Minibinder design against a DNA primase/polymerase domain

A histidine set between two arginines marks this site on the target, a DNA primase/polymerase bifunctional N-terminal domain-containing protein. Around it lie more arginines, several prolines and a loop of small polar residues.

Target sequence: MRSRTAWVRCDGKRPITLAGAPASSTDPGTWSGWSQVRRATAGDGFGTMLGDGLGCWDLDHFDDQGARAFIDRIDEPIIFAERSVSGHGFHIFVRTDEAPGRRTGNIEFYSRHRFIRVTGDQFV

Starting binder, 64 residues: MTKKEQLLDHLNDEYILFDLSGARKKGKFEKALKIYYEDFGEYATFKEFKKTAEELVDKYEKEQ

Co-folded model of the target and the binder:
Amino acid sequence: MRSRTAWVRCDGKRPITLAGAPASSTDPGTWSGWSQVRRATAGDGFGTMLGDGLGCWDLDHFDDQGARAFIDRIDEPIIFAERSVSGHGFHIFVRTDEAPGRRTGNIEFYSRHRFIRVTGDQFV
Amino acid sequence: MTKKEQLLDHLNDEYILFDLSGARKKGKFEKALKIYYEDFGEYATFKEFKKTAEELVDKYEKEQ
């Protein structure tokens, strides 16, 4: 995950380049490496673009027990799980083939063409 | 739901419309549409998809 050249800064939920210009999940020219986004100061956070084997389950309005139960049922190899910035949700990054996004209630799954704000607040 | 209703349901997504709006302002709209079309091809032709996306982005931009 860190070795990918698919990282961006962000301002809230909006991806930006290292220089603060708009970034896009459909324009890899706006993406950077892990070390670059960690050193940069534009915006209030950073995140990653999904695709090329990286997917994410986005759980909203889950408590810890519910998130744990969901993680135990995941079939994809898990890279890591984290709490979202709001504290009421979770991101579960997985290895997966690309497919159209899915949404059911408070559970979303994306494997391409999406930005995910990364907190680094690991959930174990 | 009809295919048109499914297209609208999935395409009326704040992040997609934000990203498409940005691409249009940078002169990259067609390129971005072709990439997103990979996710919508079962619901519509590219021509129908593009027309729907233009209408939704126009509405999104007016609401900003």

All structures and outcomes here are computed rather than measured, with the effect of each replacement inferred from a prediction of the interface. The starting binder is the current lead until a variant improves on it.

E38->F, in the binder's third helix, is predicted to be very unfavorable for binding. The glutamate rests against target H113, and its backbone hydrogen-bonds to target R112. With phenylalanine the binder cannot be placed reliably, so there are no new contacts to explain the loss. E38 stays.

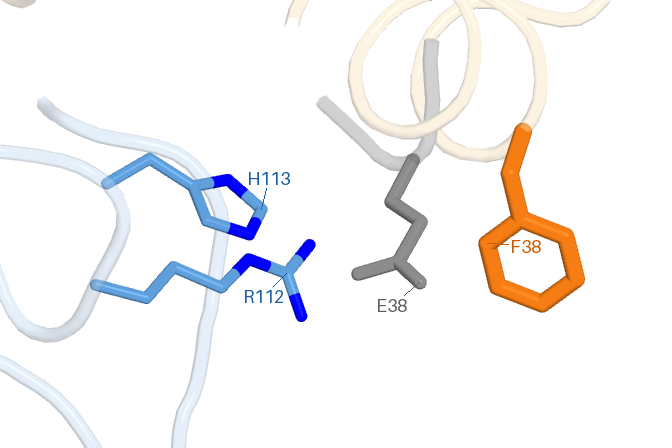
E38->F laid onto the earlier pose near target R112 and H113, with the old side chain gray, the new one orange and target residues blue. Here and below, any dashes link polar atoms that lie close in one sampled model; the discussion ignores those that don't recur across predictions.

If D19->Q is introduced in the second helix, the predicted verdict is essentially no change. The aspartate hydrogen-bonds to target S24 and T26, whereas glutamine bonds to target S25 and the backbone of A23 and S25. One set of polar contacts appears to stand in for another, and the current lead keeps D19.

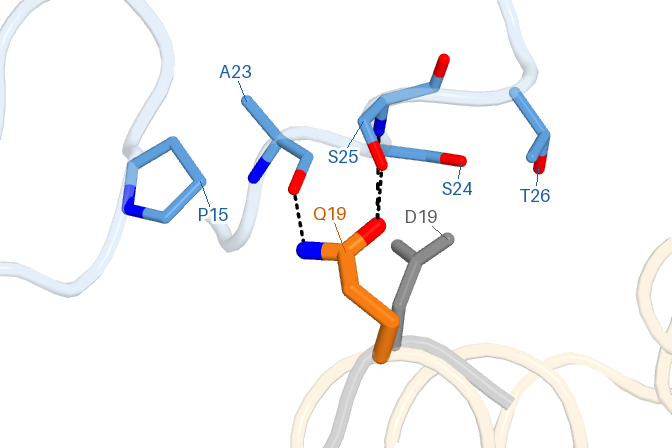
D19->Q with target P15, A23, S24, S25 and T26.

With D13->I, binding is expected to fall far below that of the current lead. From a binder loop, the aspartate forms salt bridges with target R103 and R114. Isoleucine only grazes R114, and binder Y15 also loses its hold on target S25. Removing a charge shared by two arginines is the likely cost, and D13 stays.

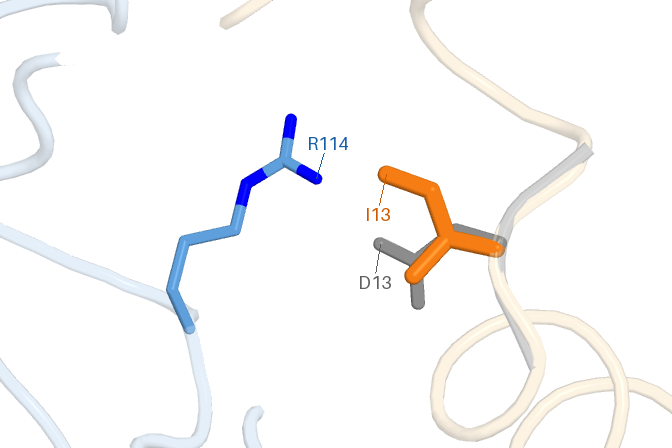
D13->I near target R114, with the old binder laid onto the new pose.

Swapping in Y15->F leaves predicted binding about equal. This second-helix tyrosine lies against target P15, S25, R114 and F115 and hydrogen-bonds to S25. Phenylalanine gives up those bonds and sits against target K13, R114 and F115, which suggests that the hydroxyl is dispensable. The replacement is not adopted.

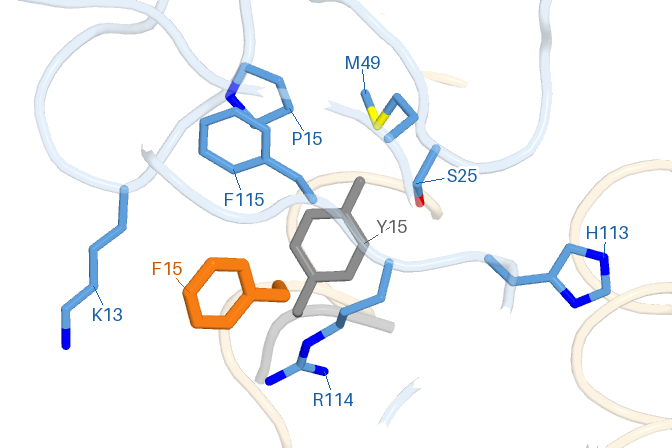
Y15->F among target K13, P15, S25, R114 and F115.

D19->Y is computed to be strongly unfavorable for binding. Where aspartate bonds to target S24 and T26, tyrosine yields no dependable arrangement of the complex. Since glutamine is tolerated, a bulky ring may suit this target loop poorly, though no contacts confirm that. The variant is dropped.

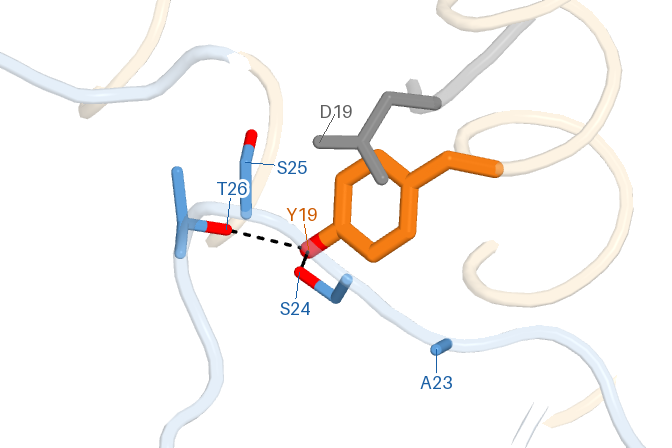
D19->Y beside target A23, S24, S25 and T26.

If I35->E is introduced in the third helix, the forecast is about the same binding. Isoleucine touches target T26 and H113, while glutamate keeps only T26. Hydrogen bonding to target S25 also passes from binder Y15 to D19. The position does not seem to require a hydrophobic side chain, but with no gain I35 remains.

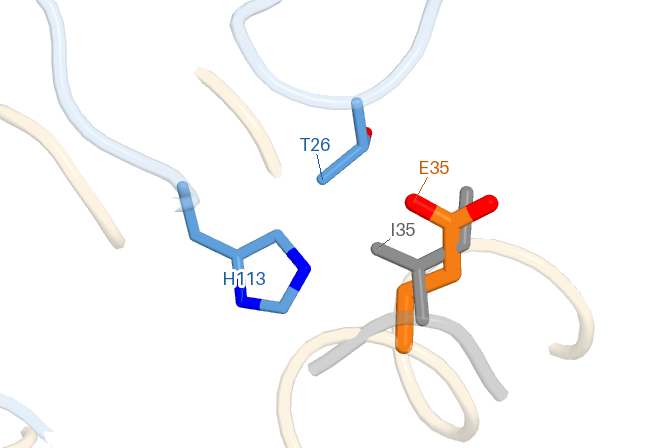
I35->E with target T26 and H113.

For Y15->Q + D19->W, binding is expected to decrease sharply. Glutamine stays against target R114 and F115, trading tyrosine's bonds to S25 for one to the F115 backbone. Tryptophan spreads over target P22, A23, S24 and T30 but lacks aspartate's bond to T26, and binder K28 loses its salt bridge with target D27. Bulk at binder position 19 may again be the trouble, although this variant cannot separate the two replacements. The pair is set aside.

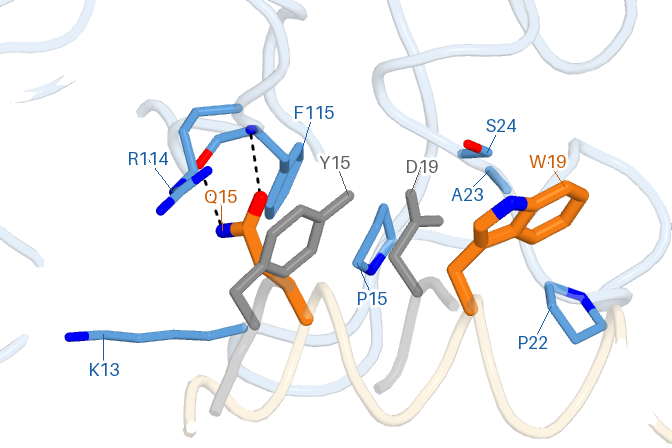
Y15->Q + D19->W with target P22, A23, S24, R114 and F115.

Swapping in G22->N + Y60->W gives a stronger predicted binder. In the second helix, glycine has no steady partner, while asparagine reaches target P22. In the fourth, tyrosine's hydrogen bond to target R14 gives way to tryptophan packing against it, a common pairing of a broad ring with arginine. Either contact or both could supply the gain, and both replacements enter the current lead.

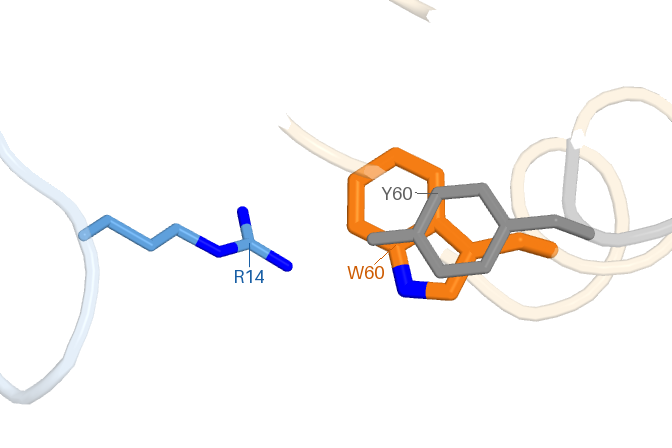
Y60->W beside target R14.

Y36->T, in the third helix, is predicted to be highly unfavorable for binding. Tyrosine hydrogen-bonds to target S25 and covers T26 and H113, while threonine makes no lasting contact, probably because it is too short. Binder D19 and E38 also lose their bonds to target T26 and R112, respectively. Y36 is retained.

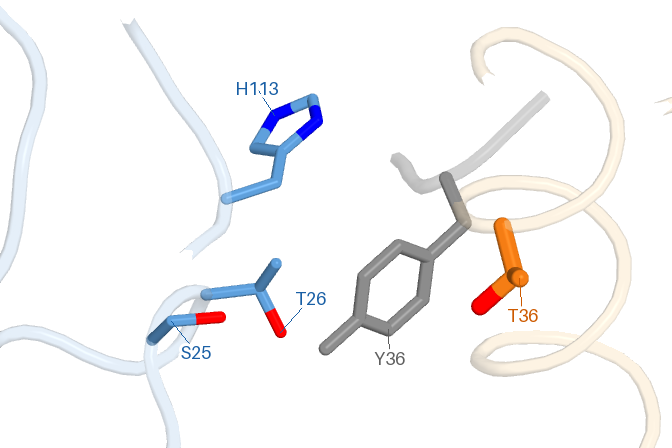
Y36->T with target S25, T26 and H113.

If H10->N is introduced in the first helix, the computed verdict is improvement. Histidine only brushes target G101 and R103, and asparagine only brushes R103. Some contacts elsewhere disappear, including the salt bridge from binder E14 to target R14, so the contacts do not explain the gain. N10 is carried forward.

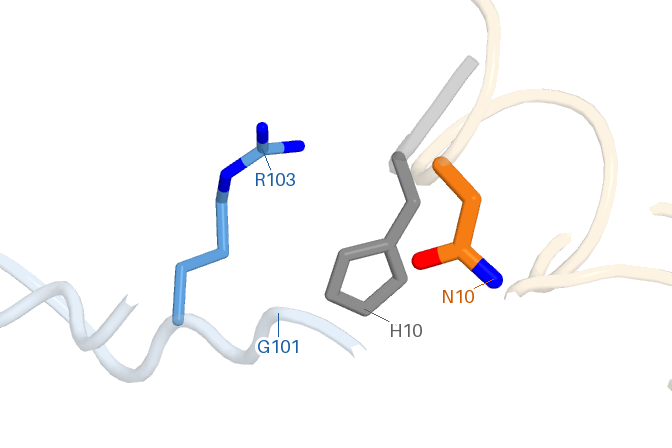
H10->N near target G101 and R103.

With F18->M + D39->E, binding is expected to drop far below that of the current lead. Methionine in the second helix meets target R14 and P15, as phenylalanine does. Glutamate in the third keeps the salt bridge with target R112 but bonds to the backbone of target G101 in place of H113. Losing the ring, lengthening the acid or both may spoil the fit. Neither is kept.

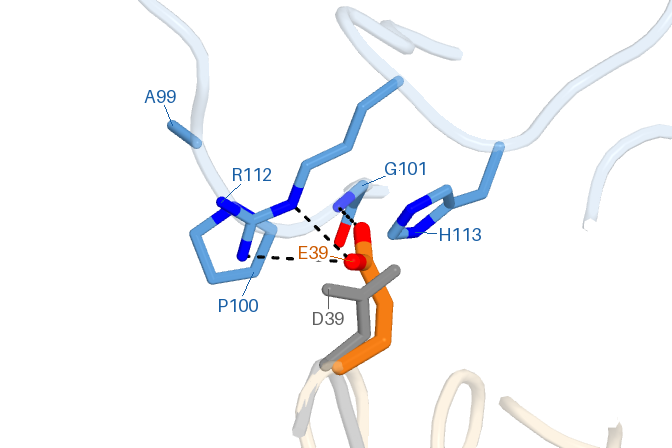
D39->E with target A99, P100, G101, R112 and H113.

Swapping in I16->V leaves a weaker binder in the prediction. Both side chains make only glancing contact with target R114 from the second helix, so the interface offers no clear reason. Valine's lower preference for helices is one possibility. Binder I16 stays.

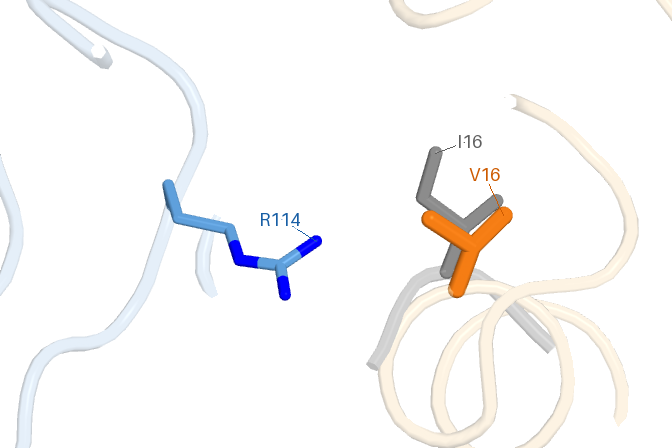
I16->V near target R114.

D9->Y + N22->K is modelled as unfavorable for binding. Binder position 9, in the first helix, keeps its backbone hydrogen bond to target R103 and adds packing there, while lysine touches target P22 as asparagine does. Both replacements make the binder more positive, which may be unwelcome at an arginine-rich site, but neither can be blamed alone. The current lead is unchanged.

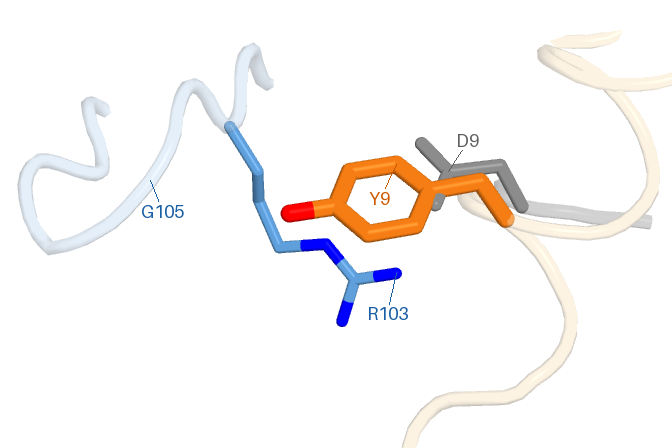
D9->Y with target R103 and G105.

If Y15->Q is introduced alone, the predicted result is improved binding. In the current lead, tyrosine lies against target K13, R114 and F115 with no hydrogen bond. Glutamine keeps the last two contacts and bonds to the F115 backbone, while binder E14 regains its salt bridge with target R14. These polar contacts plausibly account for the gain, and Q15 is adopted. The result also points to tryptophan as the liability in Y15->Q + D19->W, although the surrounding sequence has since changed.

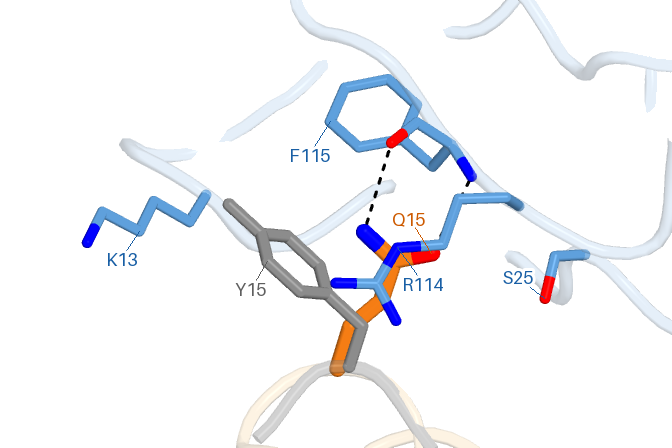
Y15->Q among target K13, S25, R114 and F115.

For E38->K + D39->S, a large decrease in binding is expected. Binder position 38 only skims the target with either side chain. Serine at 39, however, gives up aspartate's salt bridge with target R112, its bond to H113 and its close packing with P100. That loss and a new positive charge near R112 could both contribute. The two acids stay.

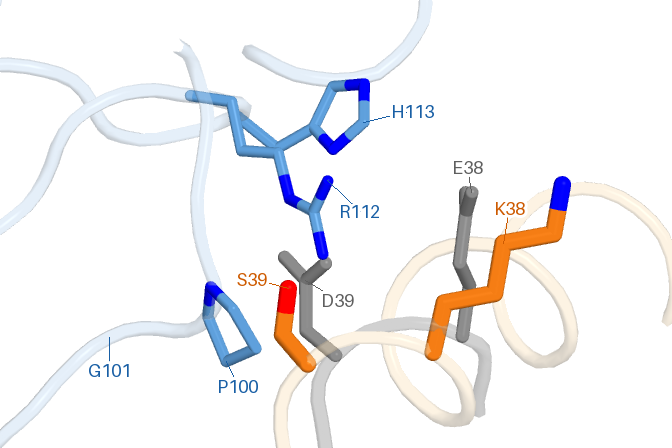
E38->K + D39->S with target P100, G101, R112 and H113.

Swapping in D39->E by itself weakens predicted binding. The contacts with target P100 and R112 survive, but the hydrogen bond again moves from target H113 to the G101 backbone, and binder K28 parts from target D27. Charge alone is apparently not enough, and the shorter acid seems better placed to serve both R112 and H113. D39 remains.

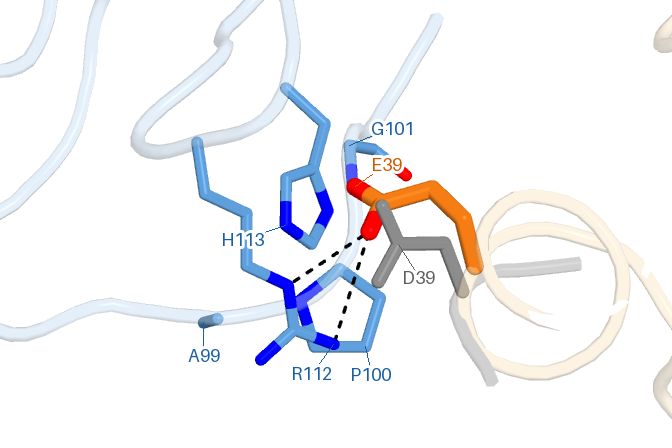
D39->E beside target A99, P100, G101, R112 and H113.

Q64->R, at the binder's C-terminus, is predicted to be unfavorable for binding. Glutamine hydrogen-bonds to target R14, whereas arginine puts a second positive charge beside it, and binder W60 loses its contact with R14. Repulsion is the likely cause, and Q64 is kept.

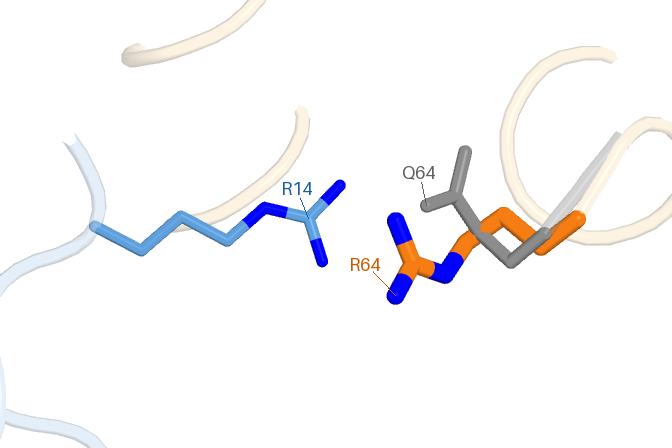
Q64->R near target R14.

If D39->N is introduced, the computed verdict is severe impairment. Asparagine is close to aspartate in size and still meets target P100, but the salt bridge with target R112 becomes a hydrogen bond and the bond to H113 disappears. Together with the glutamate result, this suggests that the position needs both negative charge and short reach. The variant is not adopted.

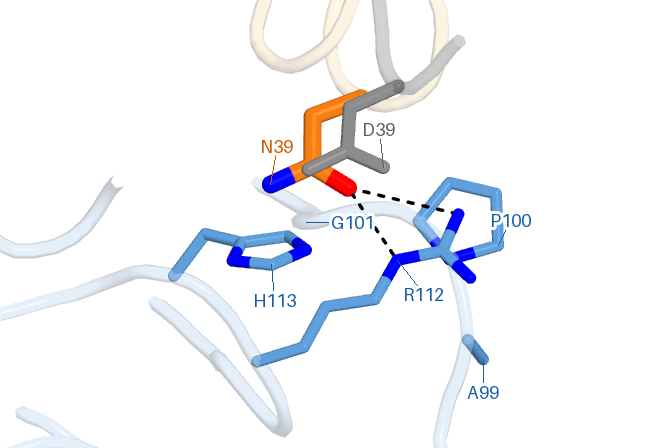
D39->N with target A99, P100, G101, R112 and H113.

The best design overall carries H10->N + Y15->Q + G22->N + Y60->W. It is predicted to bind far better than the starting binder, and its interface is modelled with confidence.

Final sequence: MTKKEQLLDNLNDEQILFDLSNARKKGKFEKALKIYYEDFGEYATFKEFKKTAEELVDKWEKEQ

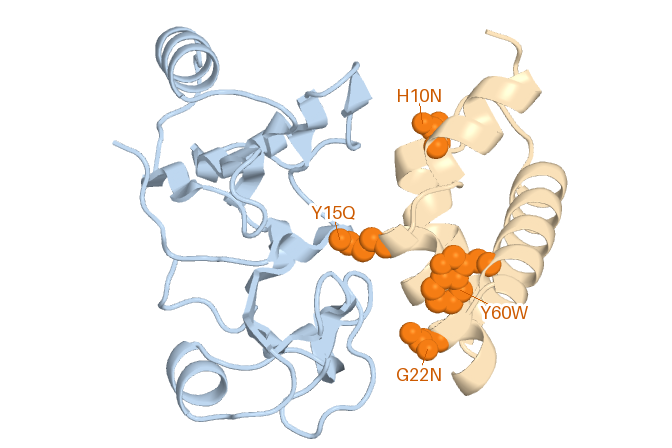
The whole final complex, with the target pale blue, the binder pale orange and the side chains that differ from the start as orange spheres.

The predictions favor a binder that meets this target's arginines with well-placed acids. Binder D13 bridges target R103 and R114, and binder D39 joins target R112 and H113, where neither a longer acid nor a neutral amide does as well. Along the target loop from S24 to T26, they favor the reach of binder Y36 and a modest polar side chain, aspartate or glutamine, at binder position 19. Binder position 35 accepts either isoleucine or glutamate.

At binder position 15 the preference is for glutamine, bonded to the backbone of target F115. Target R14 is surrounded by binder E14, F18, W60 and Q64, a mix of acid, aromatic rings and amide. Binder W60 and N22 are supported only as a pair, and N10 and I16 are favored for reasons the contacts leave open. The predictions argue against large rings at binder position 19, phenylalanine at 38, a short side chain at 36, loss of the acid at 13 or 39, and added positive charge near the target's arginines.